# A nanobody against an EfeO-type cupredoxin-like domain

The surface this nanobody covers is formed by two β-strands, with hydrophobic side chains set among polar ones. They belong to an EfeO-type cupredoxin-like domain-containing protein from unclassified Chloroflexota. All structures and outcomes here come from computation, and none reflects a measured affinity.

Target: MEIGPSPVPSSTGSAALPATPATSAGAVDLVMRIDMAGFTPPDLDAPADRPIRLRIVNPDNSHHSDGGGVHGFTVPSLGVDVKVPPLTSMVITIPAAPAGEYAFYCDTCCGGKENPSMNGTLRMRA

Starting nanobody: QVQLQESGGGLVAAGGSLRLSCAASGNFSSINSGGWYRQAPGKERELVASINPAGTIDYADSVKGRFTISRDNAKNTVYLAMASLKPEDTAVYYCAADVQNVDIEDENGRPVFDYWGQGTQVTVSS

Predicted structure:
Amino acid sequence: MEIGPSPVPSSTGSAALPATPATSAGAVDLVMRIDMAGFTPPDLDAPADRPIRLRIVNPDNSHHSDGGGVHGFTVPSLGVDVKVPPLTSMVITIPAAPAGEYAFYCDTCCGGKENPSMNGTLRMRA
Amino acid sequence: QVQLQESGGGLVAAGGSLRLSCAASGNFSSINSGGWYRQAPGKERELVASINPAGTIDYADSVKGRFTISRDNAKNTVYLAMASLKPEDTAVYYCAADVQNVDIEDENGRPVFDYWGQGTQVTVSS
């Protein structure tokens, strides 16, 4: 379980952080994979008005000819534009947003946002 | 696009102080996160200090208590105040920043930045 950064100004490795989990700091934890076949799951569900801590996993290697194995996660309505290098993951913390549906896509490969497989929806429920 | 320019480096005696500045220019609304890295000859680049979009600050253990990161959003500038400088602090210092309204971390929990400066030399004489 992950806990947000310590409020004490220190390097990420300096103090033993926490203890335990729960959705600390009010964030909701989600995970998603992006690869040449698209997003898994293609639809994310979360409660509205809470931050979302999203782990994005890219299992593709750099030998893919389309985009060099880099995949994107773009949510234009929320101002998110993140690139995930091959064979790694990233964690992003999206600030709380109102209930609604927020389209996302990958535009780095595979036809980009014009490819239905490279699109998905973040649904934030009241 | 965002361009970052460091200034304030130079030669200083041990025990002295310097203040580095990192001015951002380009097409963006605000600098939402920033960091300072350093790289000594023959060493890997290391994170020295960071500030995330929520204002949470983190420091490397080797500089805690001596260095202070801050930002001035009106001037789109990130600062690193360095005091009690030691010969071991000699390095090229790099500014990094992001304009996205999300906190982005790699799989080890370290911040990720899209934009980087060219570096400024800090030399601390004994």

Numbering is sequential along each chain, without an antibody scheme. The starting contacts come from CDR3, where binder Asp103 and Glu105 form backbone hydrogen bonds with target Thr93 and Val91, much as paired strands do. Binder Val102, Ile104 and Val112 supply hydrophobic packing, while Gln100 and Glu107 add polar contacts. Every mutation is in the binder, and each design is compared with the current lead, initially this sequence.

## p.Ile57Thr, p.Tyr59His and p.Glu107Ile

This design scores below the starting nanobody and has no reliable pose. Binder Glu107 hydrogen-bonds to target Thr88, which an isoleucine side chain cannot do. That may matter, although the two CDR2 mutations, away from any persistent contact, could also contribute.

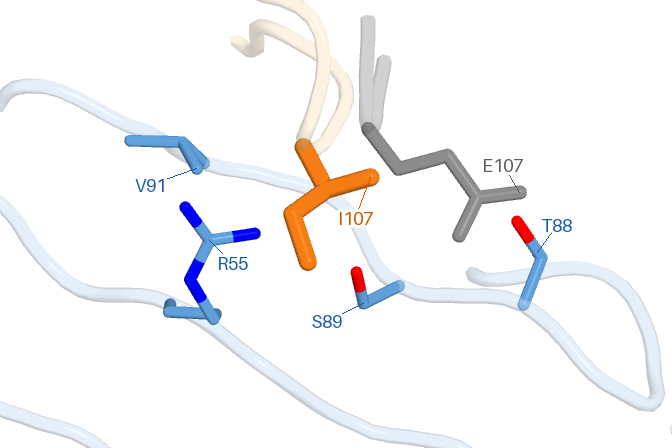
Binder p.Glu107Ile near target Thr88 and Ser89, with the old side chain gray, the new one orange and target residues blue. Each close-up shows one of several predicted models, with close polar atoms joined by dashes; the text counts only contacts that most of the models share.

## p.Thr56Arg and p.Asp103Ile

Together these give a large predicted gain and become the current lead. Binder Ile103 keeps the backbone bond to target Thr93 and now packs against that residue too, plausibly because its branched, nonpolar side chain suits the threonine methyl group. The pose shifts, bringing binder Val102 against target Ile92. Position 56 has no lasting target contact before or after, but its share cannot be separated.

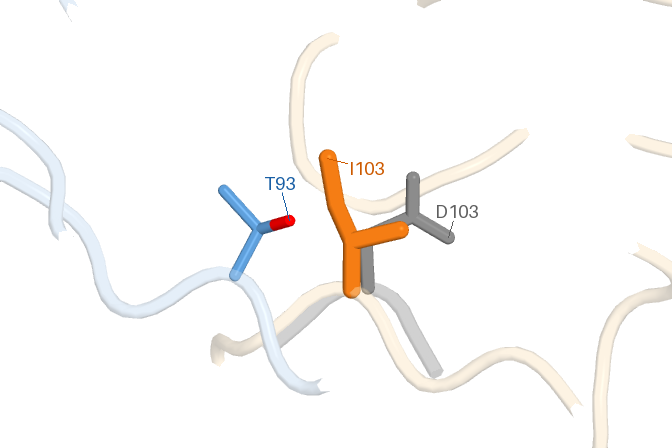
Binder p.Asp103Ile beside target Thr93.

## p.Ile104Ser and p.Glu107Gln

The pair scores far below the current lead, with no dependable placement. Serine is probably too small and polar to replace binder Ile104 against target Val82 and Ile92. Glutamine could still hydrogen-bond to target Thr88, but removes a charge.

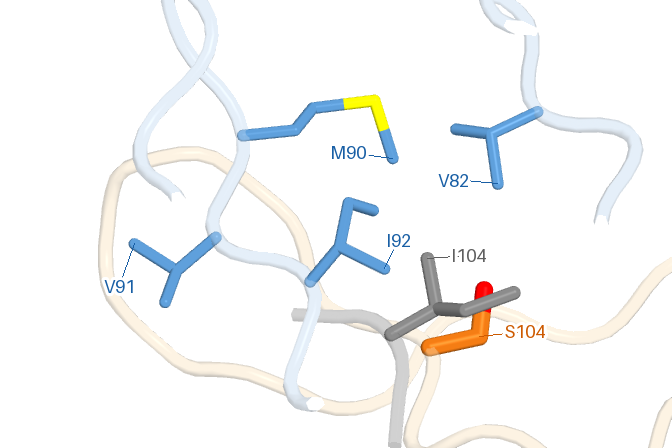
Binder p.Ile104Ser near target Val82 and Ile92.

## p.Val102Thr and p.Ile103Gly

These mutations are predicted to destabilize the complex greatly, leaving the pose uncertain. Threonine puts a hydroxyl where binder Val102 meets hydrophobic target Val80, Ile92 and Ile94. Glycine removes the side chain lying on target Thr93 and may loosen the paired backbone.

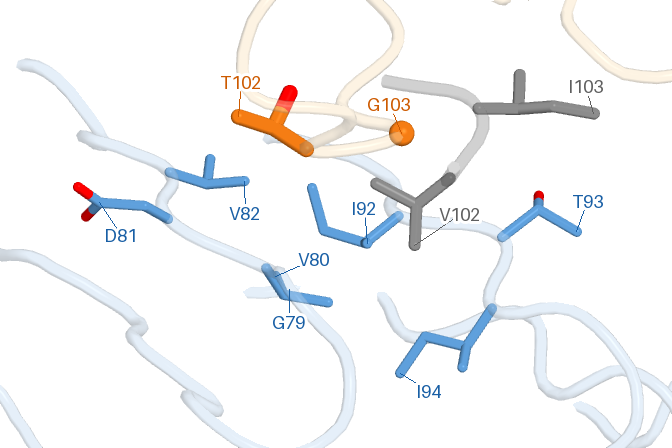
Binder p.Val102Thr and p.Ile103Gly near target Val80, Ile92, Thr93 and Ile94.

## p.Ile57Thr and p.Asp106Asn

The result is a large predicted loss, without a trustworthy pose. Binder Ile57 has no stable target contact and Asp106 only grazes target Ser89, so the contacts do not explain it.

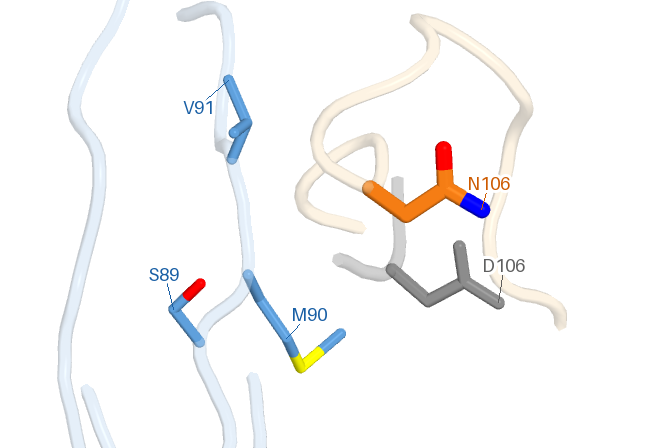
Binder p.Asp106Asn near target Ser89.

## p.Asn101Thr and p.Ile103Leu

By the score this design is far inferior, and its placement is unresolved. Binder Asn101 merely brushes target Pro95, whereas Ile103 lies against Thr93. Leucine is similarly hydrophobic but lacks the β-branching that favors extended backbones, a possible cause.

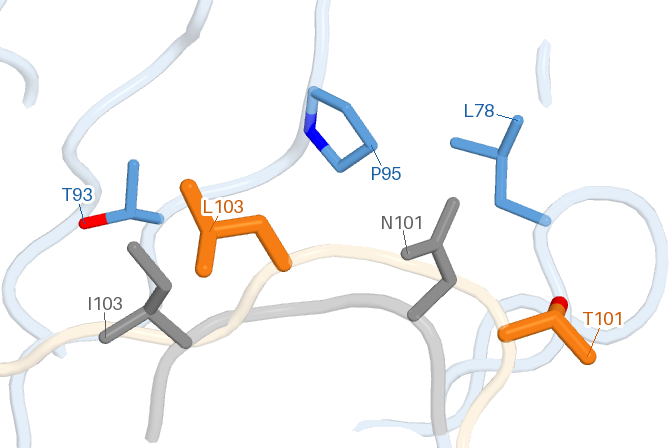
Binder p.Ile103Leu and p.Asn101Thr near target Thr93 and Pro95.

## p.Arg56Thr and p.Ile103Tyr

This combination is computed to be highly unfavorable. Binder Tyr103 retains the backbone bond to target Thr93 but loses the packing, suggesting that a ring fits poorly here. In the shifted pose, binder Val102 reaches Thr93 and Glu105 forms a salt bridge with target Arg53, without rescuing the score. Position 56 stays out of steady contact.

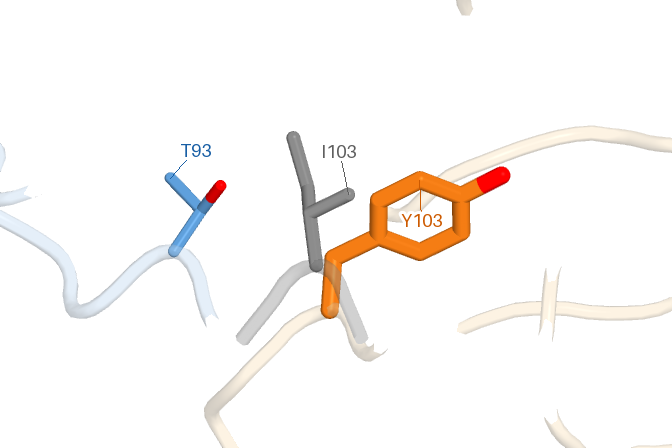
Binder p.Ile103Tyr beside target Thr93.

## p.Gln100Leu and p.Asn101Leu

The two leucines score far below the current lead and yield no convincing pose. Binder Gln100 rests on target Asp81 and hydrogen-bonds to its backbone, a bond beyond leucine's side chain. Asn101 has much less contact to lose.

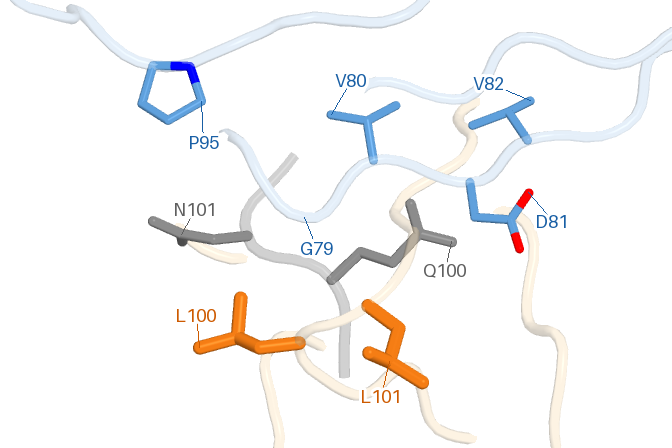
Binder p.Gln100Leu and p.Asn101Leu near target Asp81 and Pro95.

## p.Ile103Leu and p.Val112Tyr

A large predicted loss follows, with the pose in doubt. Leucine again changes the shape facing target Thr93, and tyrosine may be too bulky where binder Val112 meets target Met90.

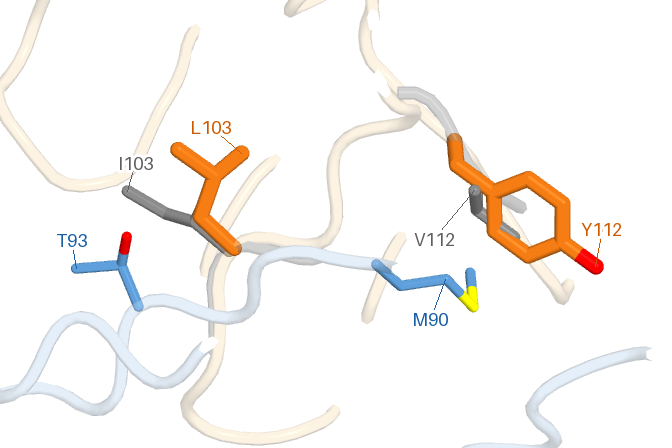
Binder p.Ile103Leu and p.Val112Tyr near target Thr93 and Met90.

## p.Glu107Asp and p.Val112Ala

Shortening both side chains is computed to be very unfavorable, and no clear pose emerges. Aspartate may fall short of the bond binder Glu107 makes to target Thr88, while alanine offers target Met90 less surface than valine.

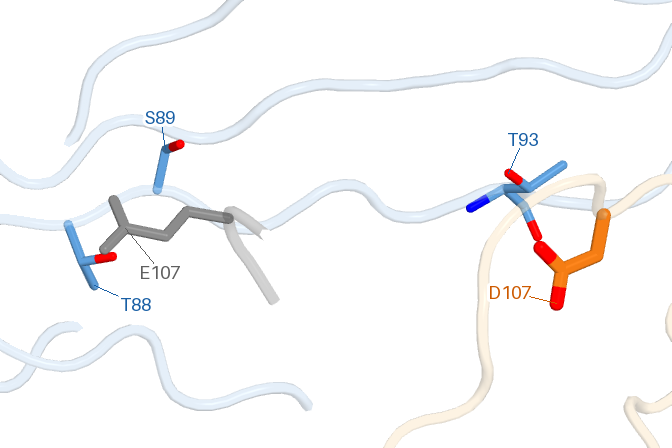
Binder p.Glu107Asp near target Thr88 and Ser89.

## p.Ile103Tyr and p.Ile104Pro

This design is far inferior by the score and cannot be placed reliably. Both isoleucines that pack against the target are gone. Proline also restricts the backbone and could distort the neighboring bonds to target Thr93 and Val91.

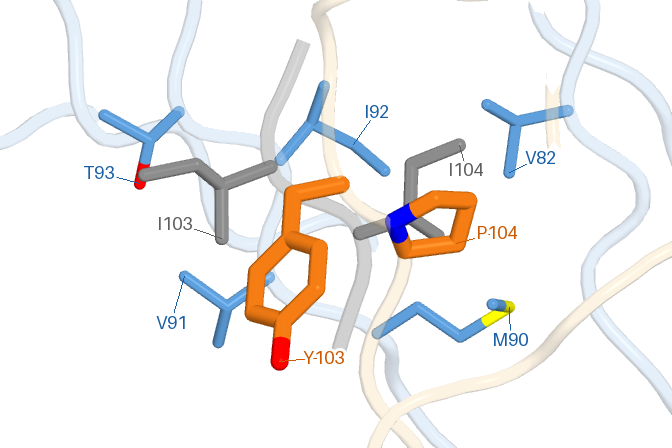
Binder p.Ile104Pro and p.Ile103Tyr near target Val82, Val91, Ile92 and Thr93.

## p.Asn101Leu and p.Ile104Met

The pair scores above the current lead and replaces it. Binder Met104 keeps target Val82 and trades Ile92 for Met90, so a flexible hydrophobic chain apparently fits this patch. The pose shifts, and binder Ile103 gains contact with target Ala22. Leu101, like asparagine, only skims target Pro95; its acceptance here points toward p.Gln100Leu as the trouble in the earlier leucine pair.

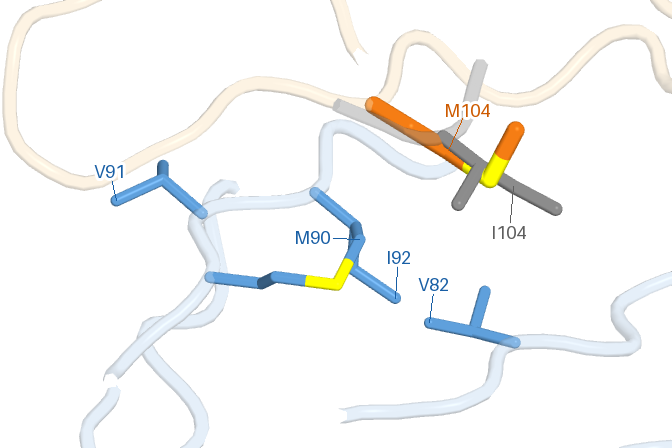
Binder p.Ile104Met near target Val82, Met90 and Ile92.

## p.Asn32Lys, p.Met104Ile and p.Asp114Tyr

These are predicted to stabilize the complex, and all carry into the current lead. Binder Asp114 scarcely reaches target Asp81, whereas Tyr114 packs against Val82 and Lys83 and hydrogen-bonds to the Lys83 backbone. Removing a negative charge near Asp81 may help too. Binder Ile104 returns to target Val82 and Ile92, Val102 gains Ile94, and position 32 in CDR1 remains without steady contact. Tyrosine is an attractive explanation, though not tested alone.

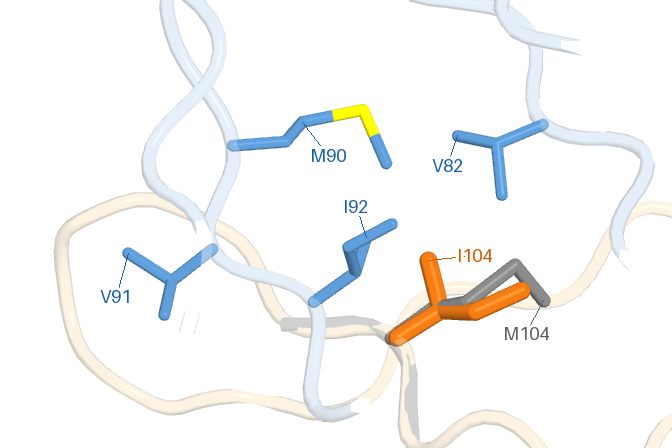
Binder p.Met104Ile near target Val82, Met90 and Ile92.

## p.Gln100Leu and p.Tyr114Trp

Here the predicted loss is large and the pose unreliable. Leucine again removes the amide that bonds to target Asp81. Tryptophan is bulkier than binder Tyr114 and lacks its hydroxyl, so it may not preserve the bond to target Lys83.

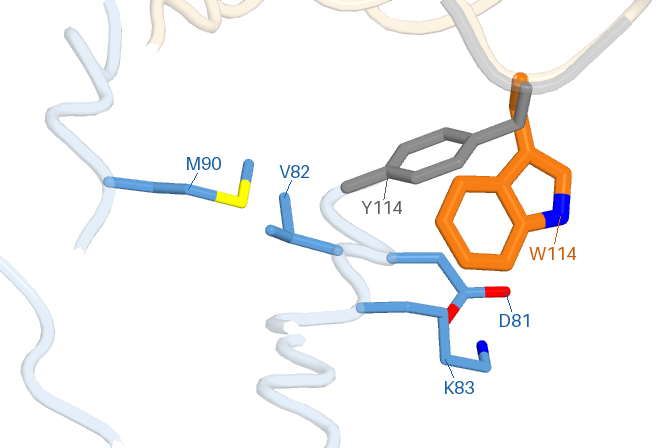
Binder p.Tyr114Trp near target Val82 and Lys83.

## p.Ile103Trp, p.Ile104Arg and p.Glu105Asp

The trio scores far below the current lead, with no credible placement. Tryptophan brings a large ring to target Thr93, and arginine brings charge to hydrophobic Val82 and Ile92. Aspartate could keep the backbone bond to target Val91, although it favors strands less than glutamate.

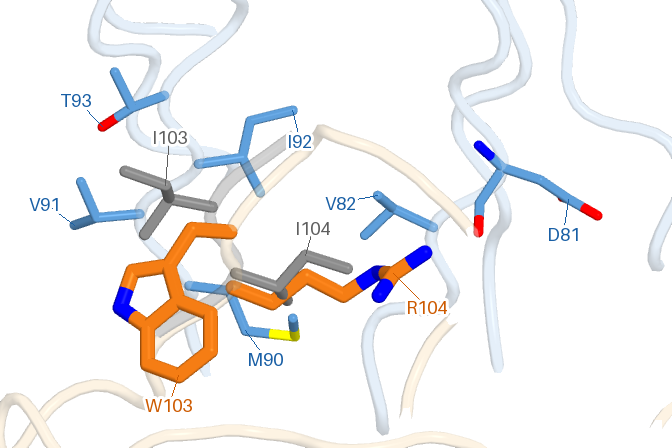
Binder p.Ile104Arg and p.Ile103Trp near target Val82, Ile92 and Thr93.

## p.Glu105Gln and p.Tyr114Phe

These conservative mutations are predicted to destabilize the complex substantially. In a shifted pose, binder Gln105 keeps the backbone bond to target Val91. Phe114 packs on target Val82, Lys83 and now Met90, but the Lys83 hydrogen bond disappears. This suggests the tyrosine hydroxyl matters, though losing the charge at 105 could matter too.

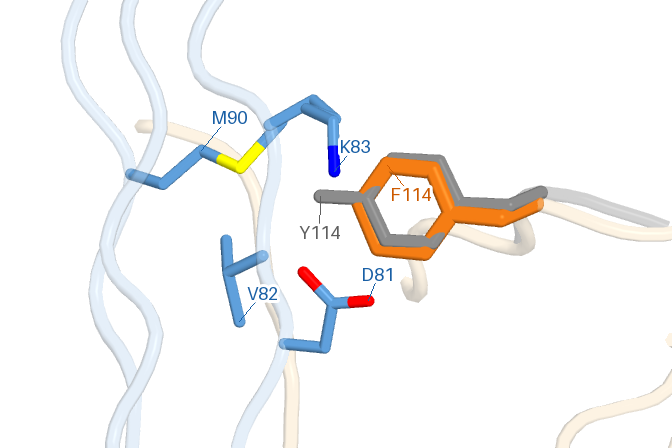
Binder p.Tyr114Phe near target Val82, Lys83 and Met90.

## p.Gln100Ser, p.Leu101Tyr and p.Glu107Gln

By the score, this design is far inferior. The pose shifts, and the shorter binder Ser100 bonds to the backbone of target Gly79 instead of Asp81. Tyr101 lies against target Pro21, replacing leucine's glancing contacts with Thr93 and Pro95. Gln107 bonds to target Thr88 and pairs backbones with Ser89, the partner of Glu107 in the current lead. These contacts apparently cannot offset losing Asp81 and binder Val102's packing on target Ile94.

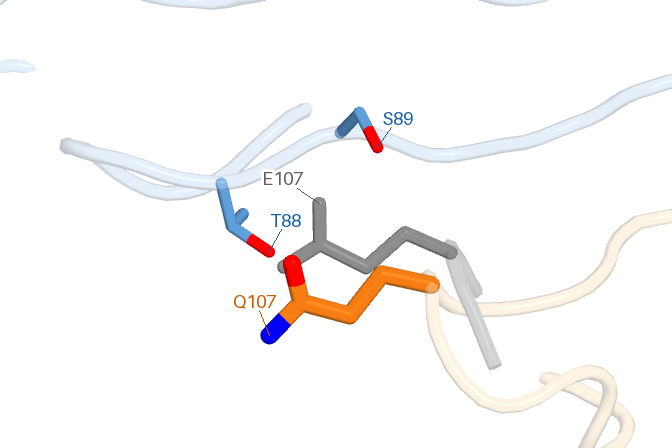
Binder p.Glu107Gln near target Thr88 and Ser89.

## What the target wants from a binder

The best design carries p.Asn32Lys, p.Thr56Arg, p.Asn101Leu, p.Asp103Ile and p.Asp114Tyr. It scores far above the start, and its interface is predicted with confidence.

Final nanobody: QVQLQESGGGLVAAGGSLRLSCAASGNFSSIKSGGWYRQAPGKERELVASINPAGRIDYADSVKGRFTISRDNAKNTVYLAMASLKPEDTAVYYCAADVQLVIIEDENGRPVFYYWGQGTQVTVSS

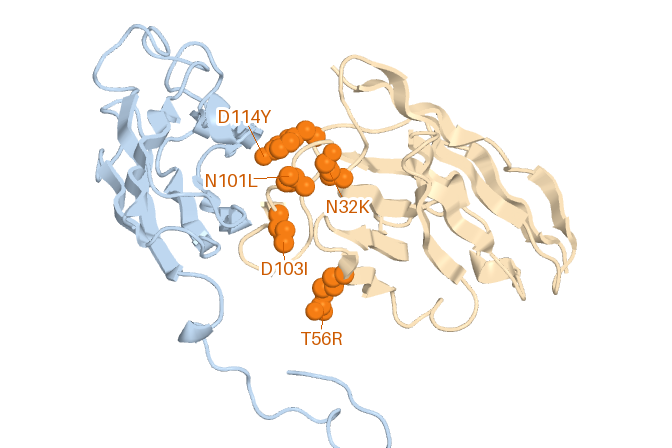
The final complex, with the target pale blue, the binder pale orange and side chains differing from the start as orange spheres.

The predictions favor a CDR3 whose backbone pairs with target Thr93 and Val91 through binder Ile103 and Glu105. Around that pairing they favor nonpolar side chains: Val102 against target Ile92 and Ile94, β-branched Ile103 against Thr93, isoleucine or methionine at 104 against Val82, and Val112 against Met90.

At the margins, they favor hydrogen bonds from binder Gln100 to the target Asp81 backbone, Glu107 to Ser89, and Tyr114 to the Lys83 backbone, with the tyrosine ring covering Val82 and Lys83.

The predictions argue against glycine, leucine or aromatics at binder 103, polar residues or proline at 104, resizing 112, and replacing the hydrogen-bonding side chains. Because mutations always come in combination, each single-position preference remains an inference.